# Mutating a minibinder against a bacterial four helix bundle protein

The target is a four helix bundle protein from bacteria.

Target sequence: MRPFRELRVWDESHQLTLDVYRVTGSFPNDERFALTNQLRRAAYSVPFNIVEGTSRGDAECRQFLRIALGSAAELEYGLLLARDLGYLPDAEHESLSARITSVKRMLNAFIARLNATIESRTNKPPVPGRQRPMANGQRPGMQEPEAP

Starting binder sequence: MSLRRIERILKDLRQELRVFIRMKRWPKEQGYPPSVVKAYEDLIKEAREDIREIERRRRRRRRRER

Predicted complex (target, then binder):
């Protein structure tokens, strides 16, 4: 079962992807397999990595969300470049940029929740000491130096 | 357009197609509306058309190199 927040961030990133395909459709043909392809790849990678994360444990989900966040940042830069090159009107860039910012906020909030959950389960920082948690049972006088 | 560039473009388009096929399946399994499934069907169709065009360019390029 997916949390409600995951569905919202996916839906917004999906709509953003469709709009990136729409706006890049008017870019010069010279860009079709250059900037247009790069923007479209960055765009669809956001919802794709959200989907990949939803079927995973918390640590793996977090990693996919970090990849999604990286893709959102790539899209943000690429759309700025498209505006500066004159391919994307200022008003559309402002609208898309605000929506990317919203998606990034939702991804960060999701990652923060996963961080808290993961930390509560592993409530021990790396310790240079040789003592281990109770995972090995209770054998007096036995200490394992293994700390992988 | 060189054969090396053609192969790079095909690799990217085939990856795009794989992603959209997976994404189409995921929204359907989760009960997303038919409009979401339709959007991916349209993107898949576009990706396939692009692949066919680039494959045609590859065939023409290979004939010139004989």
């Amino acid at each position: 079962m997916r949390p409600f927040r995951e569905l919202r961030v996916w839906d917004e990133s999906h709509q953003l992807t469709l709009d990136v395909y729409r706006v890049t459709g008017s870019f010069p043909n010279d860009e079709r397999f250059a900037l247009t392809n790069q923007l479209r790849r960055a765009a669809y990678s956001v919802p794709f990595n959200i989907v990949e994360g939803t079927s995973r444990g918390d640590a793996e989900c977090r990693q996919f969300l970090r990849i999604a966040l990286g893709s959102a940042a790539e899209l943000e830069y690429g759309l700025l470049l498209a505006r500066d090159l004159g391919y994307l009107p200022d008003a559309e860039h402002e609208s898309l940029s605000a929506r990317i910012t919203s998606v990034k906020r939702m991804l960060n909030a999701f990652i923060a929740r996963l961080n808290a959950t993961i930390e509560s389960r592993t409530n021990k920082p790396p310790v240079p000491g040789r003592q281990r948690p109770m995972a090995n049972g209770q054998r007096p006088g036995m200490q394992e130096p293994e700390a992988p | 357009m060189s054969l090396r560039r053609i192969e790079r473009i095909l690799k990217d388009l085939r990856q795009e197609l794989r992603v959209f096929i997976r994404m189409k399946r995921w929204p359907k399994e989760q009960g997303y509306p038919p409009s979401v499934v339709k959007a991916y069907e349209d993107l898949i169709k576009e990706a396939r058309e692009d692949i066919r065009e680039i494959e045609r360019r590859r065939r023409r390029r290979r004939r010139r190199e004989r």

Every structure and binding effect described here is computed, and none is measured.

## Round 1: Asp12Glu, Val19Ala, Ala39Ser

Were the starting binder to take on Asp12Glu, Val19Ala and Ala39Ser, the predicted result would be improved binding. On the binder's first helix, Glu12 keeps the hydrogen bond to target Asn37 but trades a salt bridge with target Arg41 for packing, and Ala19 still rests on target Tyr44 and Phe48. On the second helix, Ser39 stays against target Leu18 and adds a hydrogen bond to target His14, which alanine's side chain cannot make. Binder Glu53 and Arg57 also reach target Phe33. The credit cannot be divided, and all three mutations enter the working design.

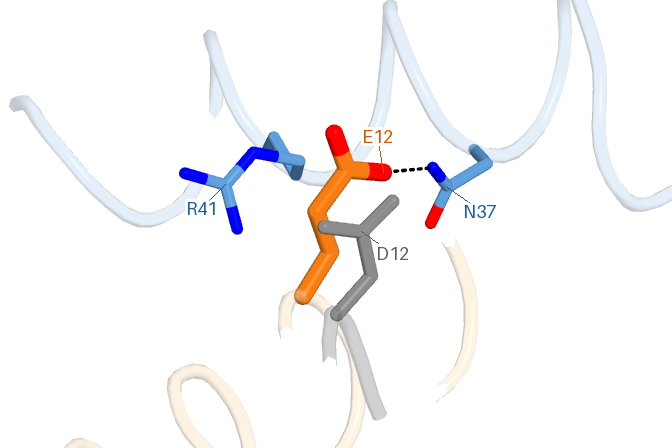
Asp12Glu beside target Asn37 and Arg41, with the old side chain gray, the new one orange and target residues blue. In every panel, a dashed line is a polar contact in that particular model; the text goes by what most predictions agree on, which may be fewer bonds.

## Round 2: Phe20Asp, Trp26Phe, Arg57His

With Phe20Asp, Trp26Phe and Arg57His, the binder is predicted to rank far below the working design. No reliable complex emerges. Beforehand, binder Phe20 lies on target Tyr21 and Tyr44, binder Trp26 on target Trp10 and Val51, and binder Arg57 on target Phe33. Burying a carboxylate against two aromatic rings is one plausible cost. The mutations are dropped.

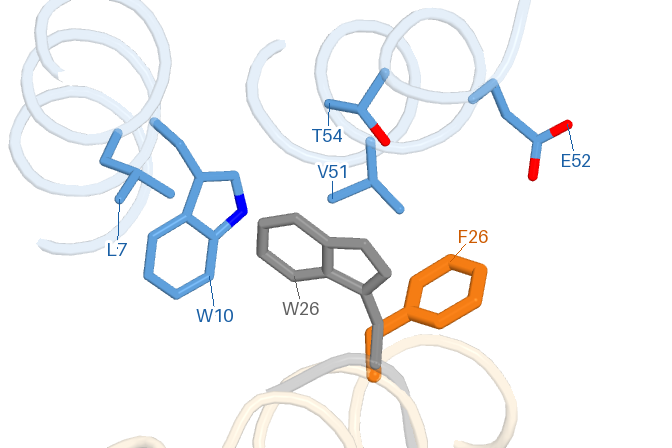
Trp26Phe overlaid on the earlier pose, near target Trp10, Val51 and Thr54.

## Round 3: Asp50Asn

Our model suggests that Asp50Asn enhances recognition of the target. This second-helix residue exchanges its salt bridge with target Arg32 for a hydrogen bond and stays against target Phe33. Binder Glu53 gains contact with target Arg32, while binder Met23, Trp26 and Pro27 leave target Trp10. A neutral amide may be cheaper than a carboxylate to shield from water beside a phenyl ring. Asn50 joins the working design.

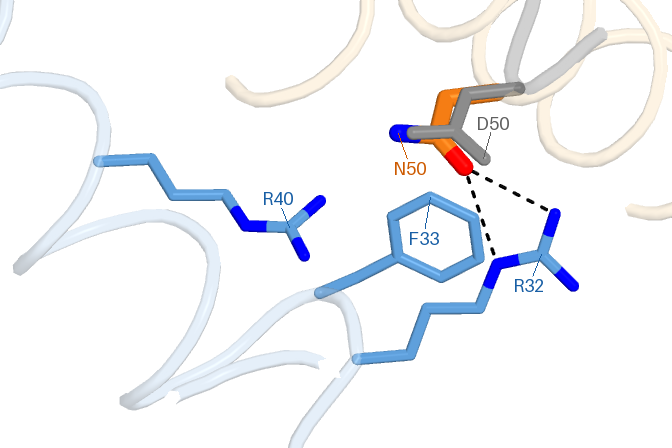
Asp50Asn with target Arg32, Phe33 and Arg40.

## Round 4: Gln15Leu, Tyr32Leu, Leu43Ile

Adopting Gln15Leu, Tyr32Leu and Leu43Ile would leave predicted binding about the same. Binder position 15 only grazes target Tyr44 either way, and loop position 32 moves from target Trp10 to target Leu7. Binder Ile43 keeps target Tyr21 but loses target Leu18. Hydrogen bonds lost and gained elsewhere may balance, including a new one from binder Trp26 to target Thr54. None of the mutations is kept.

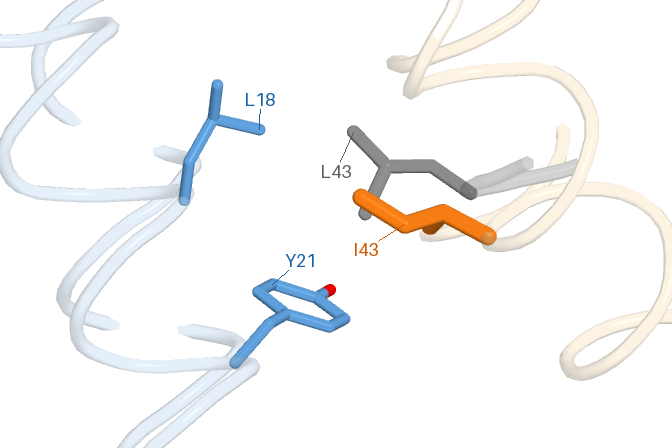
Leu43Ile with target Leu18 and Tyr21.

## Round 5: Gln15Met, Leu43Ile, Glu46Gln

With Gln15Met, Leu43Ile and Glu46Gln, the binder is expected to rank below the working design. Binder Met15 stays peripheral, and Ile43 again gives up target Leu18. Neutralizing binder Glu46 removes its salt bridge with target Arg40. Since Ile43 also appears in the neutral round 4, the missing charge pair is the likelier cause, though it is not isolated. The working design stands.

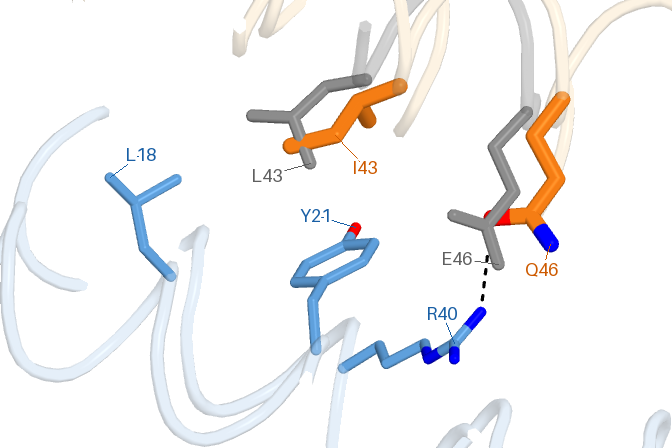
Leu43Ile and Glu46Gln with target Leu18, Tyr21 and Arg40.

## Round 6: Phe20Leu, Ile54Met, Arg57Glu

The model suggests that Phe20Leu, Ile54Met and Arg57Glu hinder recognition. The smaller binder Leu20 leaves target Tyr44 and only brushes target Tyr21. Binder Met54 stays on target Phe33, but binder Glu57 loses that ring. Thinner packing at either aromatic patch could be responsible, and the set is discarded.

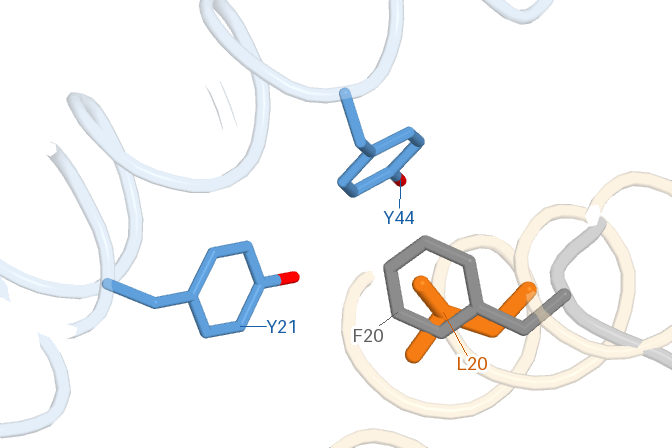
Phe20Leu with target Tyr21 and Tyr44.

## Round 7: Glu16Arg, Tyr32Phe, Tyr40Phe

Were the binder to carry Glu16Arg, Tyr32Phe and Tyr40Phe, a large loss of binding would be expected. The binder shifts position, and all three sites disengage. Binder position 16 forfeits hydrogen bonds to target Tyr21 and Tyr44, while positions 32 and 40 leave target Trp10 and His14, respectively. The charge reversal is the most drastic change chemically, but the two missing hydroxyls may also matter. Nothing is carried forward.

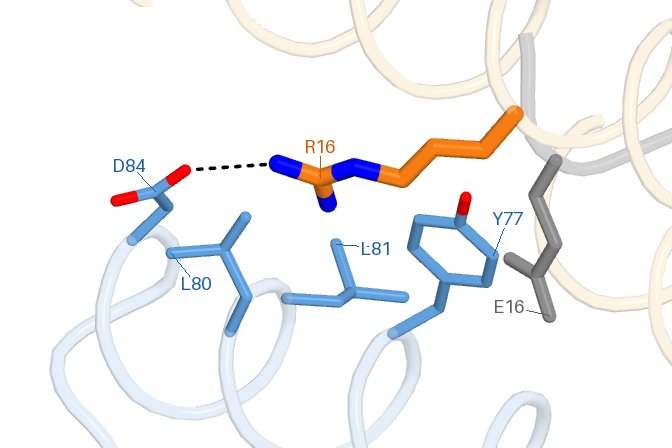
Glu16Arg, with the old binder laid onto the new pose, near target Tyr77, Leu80, Leu81 and Asp84.

## Round 8: Arg57Glu

With Arg57Glu alone, the binder falls below the working design in predicted binding. This second-helix position loses target Phe33, as do binder Leu13 and Asn50, and a new salt bridge from binder Glu53 to target Arg32 does not compensate. Arginine's long chain and flat tip probably cover the ring better than glutamate can. The mutation is rejected, and it could account for the loss in round 6.

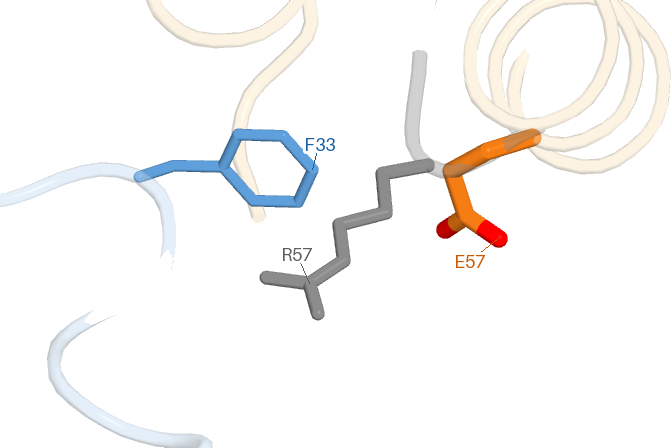
Arg57Glu with target Phe33.

## Round 9: Arg5Asn, Glu12Arg, Ile54Phe

Our model indicates that Arg5Asn, Glu12Arg and Ile54Phe greatly hinder recognition. The pose moves, and binder Asn5 loses a marginal contact. Binder Arg12 gives up the hydrogen bond to target Asn37 and brings positive charge near target Arg41, where repulsion is plausible. Binder Phe54 still meets target Phe33, but binder Asn50 and Glu53 lose their links to target Arg32. The working design is unchanged.

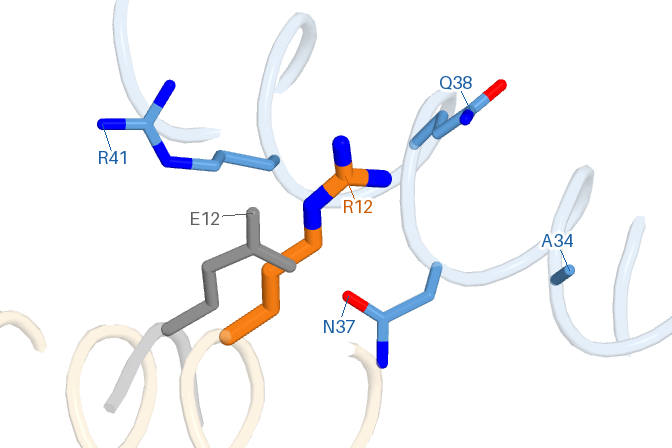
Glu12Arg with target Ala34, Asn37, Gln38 and Arg41.

## Round 10: Arg14Ile

Taking on Arg14Ile would bring a large predicted loss of binding. The variant cannot be placed with confidence, yet binder Arg14, on the first helix, has no stable target contact to lose. The contacts therefore do not explain the result, although an effect on the binder's own fold is conceivable. Arg14 stays.

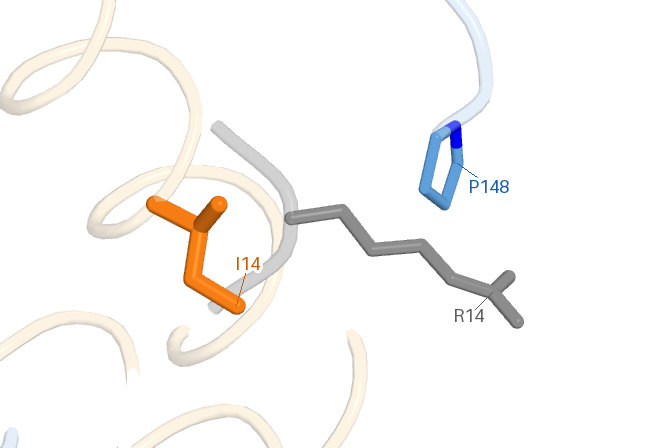
Arg14Ile overlaid on the earlier pose, with target Pro148.

## Round 11: Tyr32Lys

With Tyr32Lys, the binder is predicted to rank alongside the working design. The loop residue moves from target Trp10 to target Phe4. Meanwhile binder Met23 picks up target Trp10, and binder Tyr40 forms a hydrogen bond to target His14. The loop seems tolerant, perhaps because other residues can cover the tryptophan. The mutation is not kept.

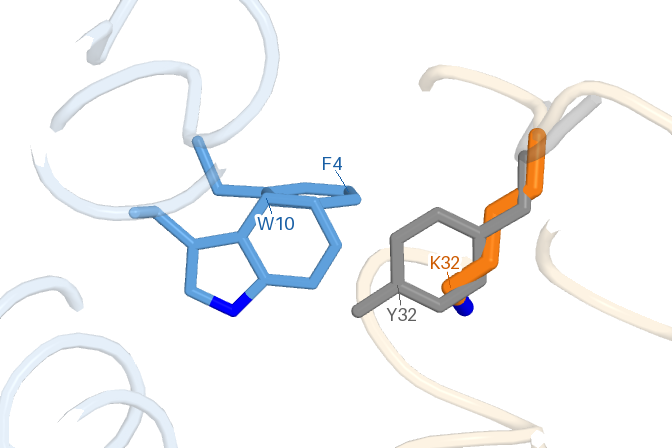
Tyr32Lys with target Phe4 and Trp10.

## Round 12: Ser39Asp, Tyr40Lys, Glu53Arg

The model suggests that Ser39Asp, Tyr40Lys and Glu53Arg severely impair recognition. It finds no trustworthy binding position. In the working design, binder Ser39 and Tyr40 together cover target His14 and Leu18, and binder Glu53 lies against target Arg32 and Phe33. New charges may suit the first patch poorly, and binder Arg53 may repel target Arg32. All three are dropped.

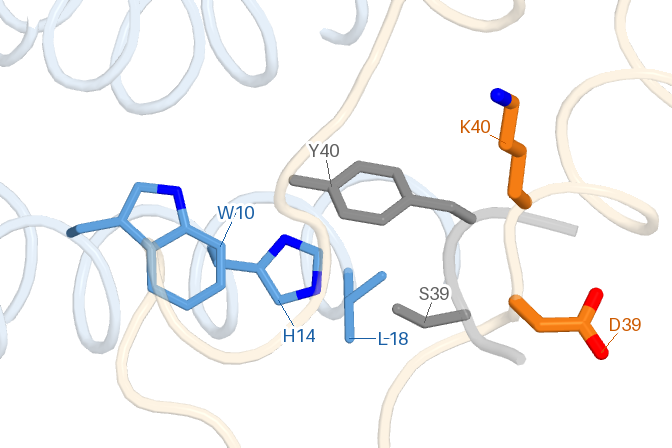
Ser39Asp and Tyr40Lys overlaid on the earlier pose, with target Trp10, His14 and Leu18.

## Round 13: Tyr40Phe, Asn50Leu, Glu53Arg

Were Tyr40Phe, Asn50Leu and Glu53Arg introduced, computed binding would fall sharply. The complex is too uncertain to read new contacts from. Binder Leu50 lacks the amide that bonds to target Arg32, and binder Arg53 again puts like charge near it. Binder Phe40 also removes a hydroxyl near target His14, so the cause remains unresolved. The working design stands.

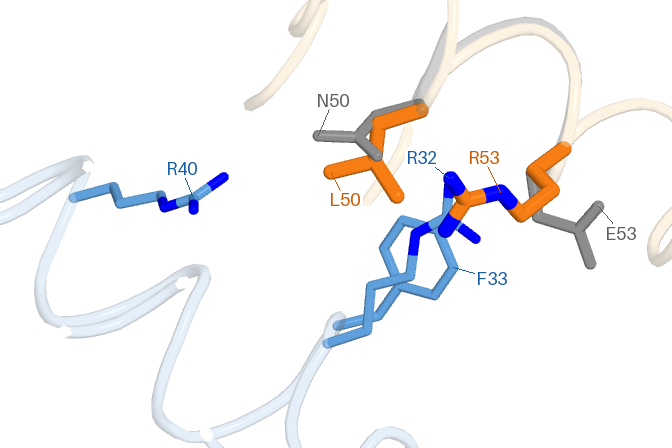
Asn50Leu and Glu53Arg overlaid on the earlier pose, with target Arg32, Phe33 and Arg40.

## Round 14: Ile9Glu, Ala19Glu, Leu43Asp

With Ile9Glu, Ala19Glu and Leu43Asp, the binder is expected to rank far below the working design. No convincing arrangement is found. Each mutation puts an acid at a nonpolar contact: binder position 9 on target Phe33, position 19 on target Tyr44 and Phe48, and position 43 on target Leu18 and Tyr21. Stripping water from these charges is probably costly. None is retained.

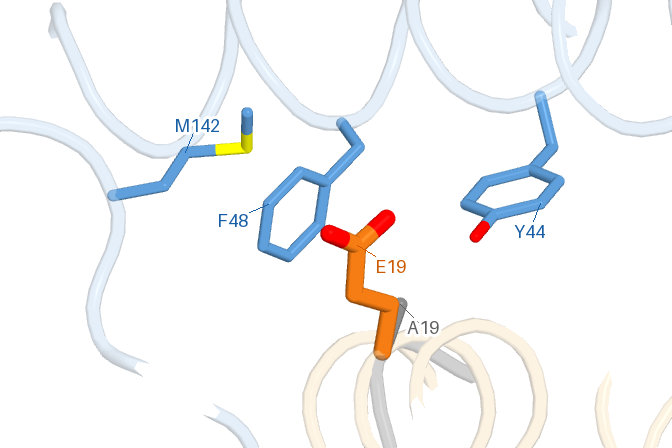
Ala19Glu overlaid on the earlier pose, with target Tyr44, Phe48 and Met142.

## Round 15: Ile9Phe, Glu46Ser, Glu53Ile

Our model suggests that Ile9Phe, Glu46Ser and Glu53Ile strongly hinder recognition. Binder Phe9 keeps target Phe33 and also reaches target Asn37. However, binder Ser46 loses the salt bridge to target Arg40, and binder Ile53 leaves target Arg32 and Phe33. As in round 5, removing acid that faces the target's arginines is a plausible cause. The set is rejected.

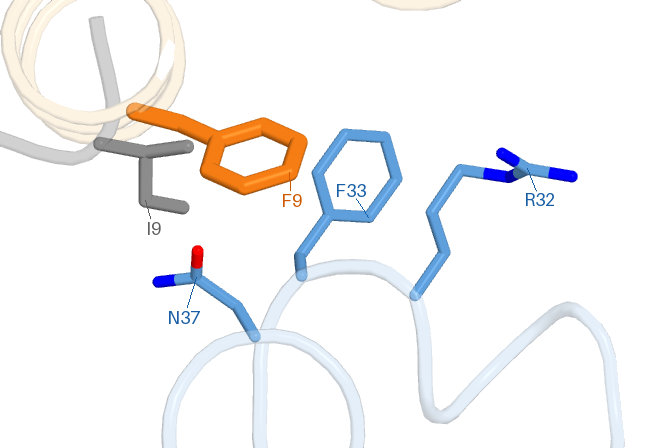
Ile9Phe with target Arg32, Phe33 and Asn37.

## Round 16: Met23Leu

Were the binder to take on Met23Leu, little change in binding would be expected. This first-helix residue keeps target Pro47 and Phe48 and exchanges target Val51 for target Trp10. Binder Trp26 and Pro27 also return to that tryptophan. The patch appears to accept either hydrophobic side chain, and the working design keeps methionine in this round.

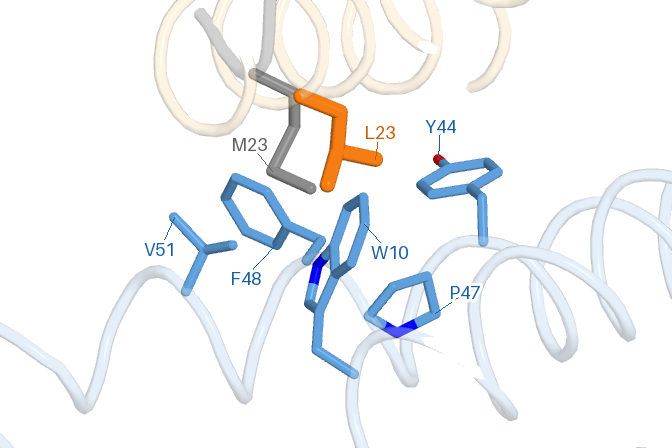
Met23Leu with target Trp10, Pro47, Phe48 and Val51.

## Round 17: Glu16Gly, Asn50Leu, Glu53Arg

With Glu16Gly, Asn50Leu and Glu53Arg, predicted binding lies far below that of the working design. Binder Gly16 retains the backbone hydrogen bond to target Tyr44 but has no side chain to reach target Tyr21, and glycine may also loosen the helix. Binder Leu50 and Arg53 both lose their hold on target Arg32. With two regions weakened together, neither can take sole blame. The variant is discarded.

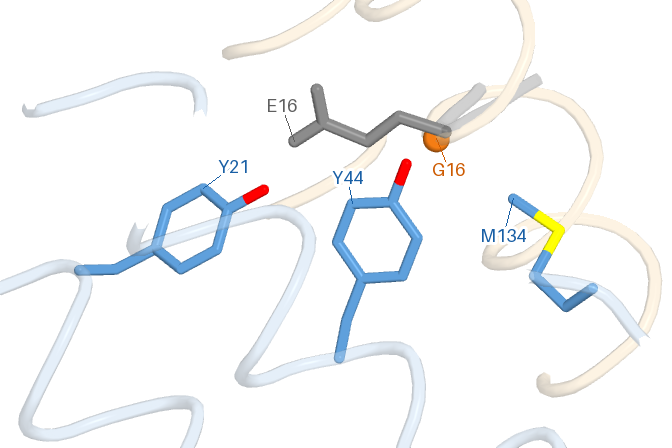
Glu16Gly with target Tyr21, Tyr44 and Met134.

## Round 18: Arg5Asn, Arg14Lys, Tyr32Leu

The model suggests that Arg5Asn, Arg14Lys and Tyr32Leu hardly affect recognition. Binder Asn5 loses only glancing contact with target Phe33 and Ala34, binder Lys14 stays off the target, and binder Leu32 still lies on target Trp10. Tolerance of Asn5 here points toward the other two mutations in round 9. The working design is unchanged.

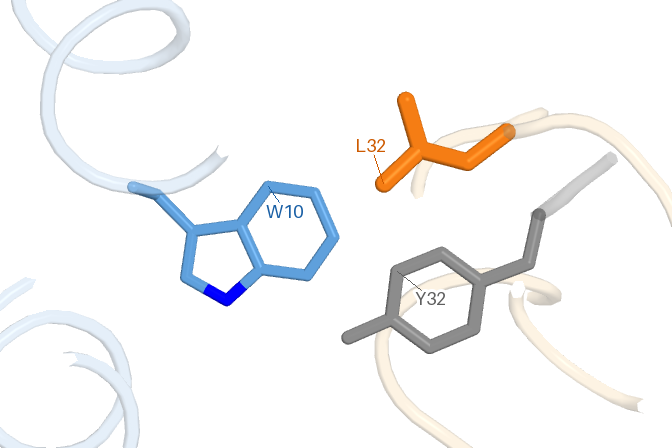
Tyr32Leu with target Trp10.

## Round 19: Ile9Val, Phe20Leu, Met23Leu

Adopting Ile9Val, Phe20Leu and Met23Leu would improve predicted binding. Binder Val9 keeps target Phe33, binder Leu20 only skims target Tyr21 and Tyr44, and binder Leu23 covers target Trp10, Pro47 and Phe48. Binder Arg22 gains packing against target Phe48 and Val51 and moves away from the like charge of target Arg56, although binder Ser39 loses its hydrogen bond. Met23Leu alone is neutral, so the gain seems to need at least one of the other mutations, whose smaller side chains may let the first helix settle differently. All three are kept.

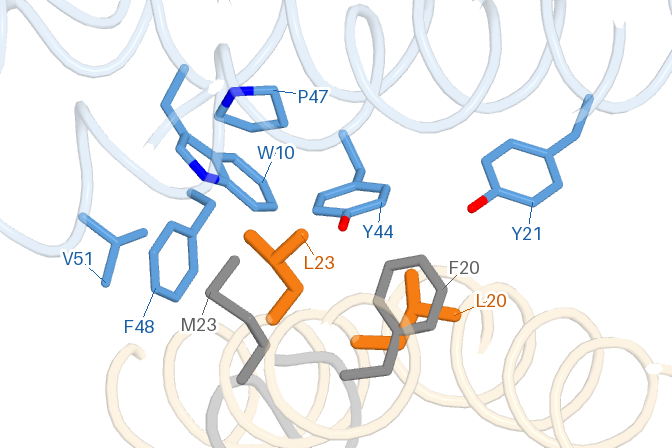
Met23Leu and Phe20Leu with target Trp10, Tyr21, Tyr44, Pro47, Phe48 and Val51.

## The final design

The best design comes from round 19 and is predicted to bind far better than the start. It carries Ile9Val, Asp12Glu, Val19Ala, Phe20Leu, Met23Leu, Ala39Ser and Asp50Asn.

Final binder sequence: MSLRRIERVLKELRQELRALIRLKRWPKEQGYPPSVVKSYEDLIKEARENIREIERRRRRRRRRER

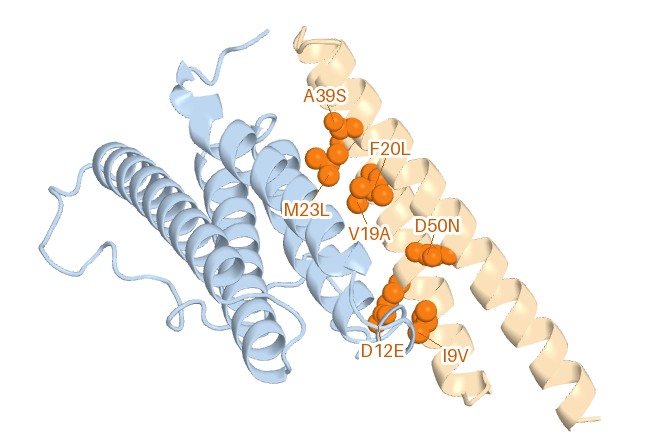
The final complex, with the target pale blue, the binder pale orange and side chains that differ from the start as orange spheres.

## What this target wants from a binder

The predictions favor surrounding target Phe33 with hydrophobic side chains at binder positions 9, 13 and 54, together with binder Asn50, Glu53 and Arg57. Single mutations give the clearest evidence here: asparagine is preferred to aspartate at 50, and arginine to glutamate at 57.

Across target Trp10, Tyr44, Pro47, Phe48 and Val51, they favor nonpolar cover from the binder: small Ala19, leucine or methionine at 23, and Trp26, with Arg22 adding a salt bridge to target Glu52. Binder position 20 need not be aromatic, at least alongside Val9 and Leu23. Binder Ser39, Tyr40 and Leu43 supply uncharged surface against target Leu18, His14 and Tyr21, respectively.

The favored polar contacts come largely from binder glutamates: Glu12 to target Asn37, Glu16 to target Tyr21, and Glu46 to target Arg40. Support for these comes from combined mutations and is less certain.

With the same caution, the predictions argue against arginine at binder positions 12, 16 and 53, acids at 9, 19, 20 and 43, and replacing binder Tyr40. Binder positions 5, 15 and 32 appear more forgiving. A residue without target contacts is not automatically free to change, however: binder position 14 accepts lysine, while isoleucine there brings a large predicted loss of binding.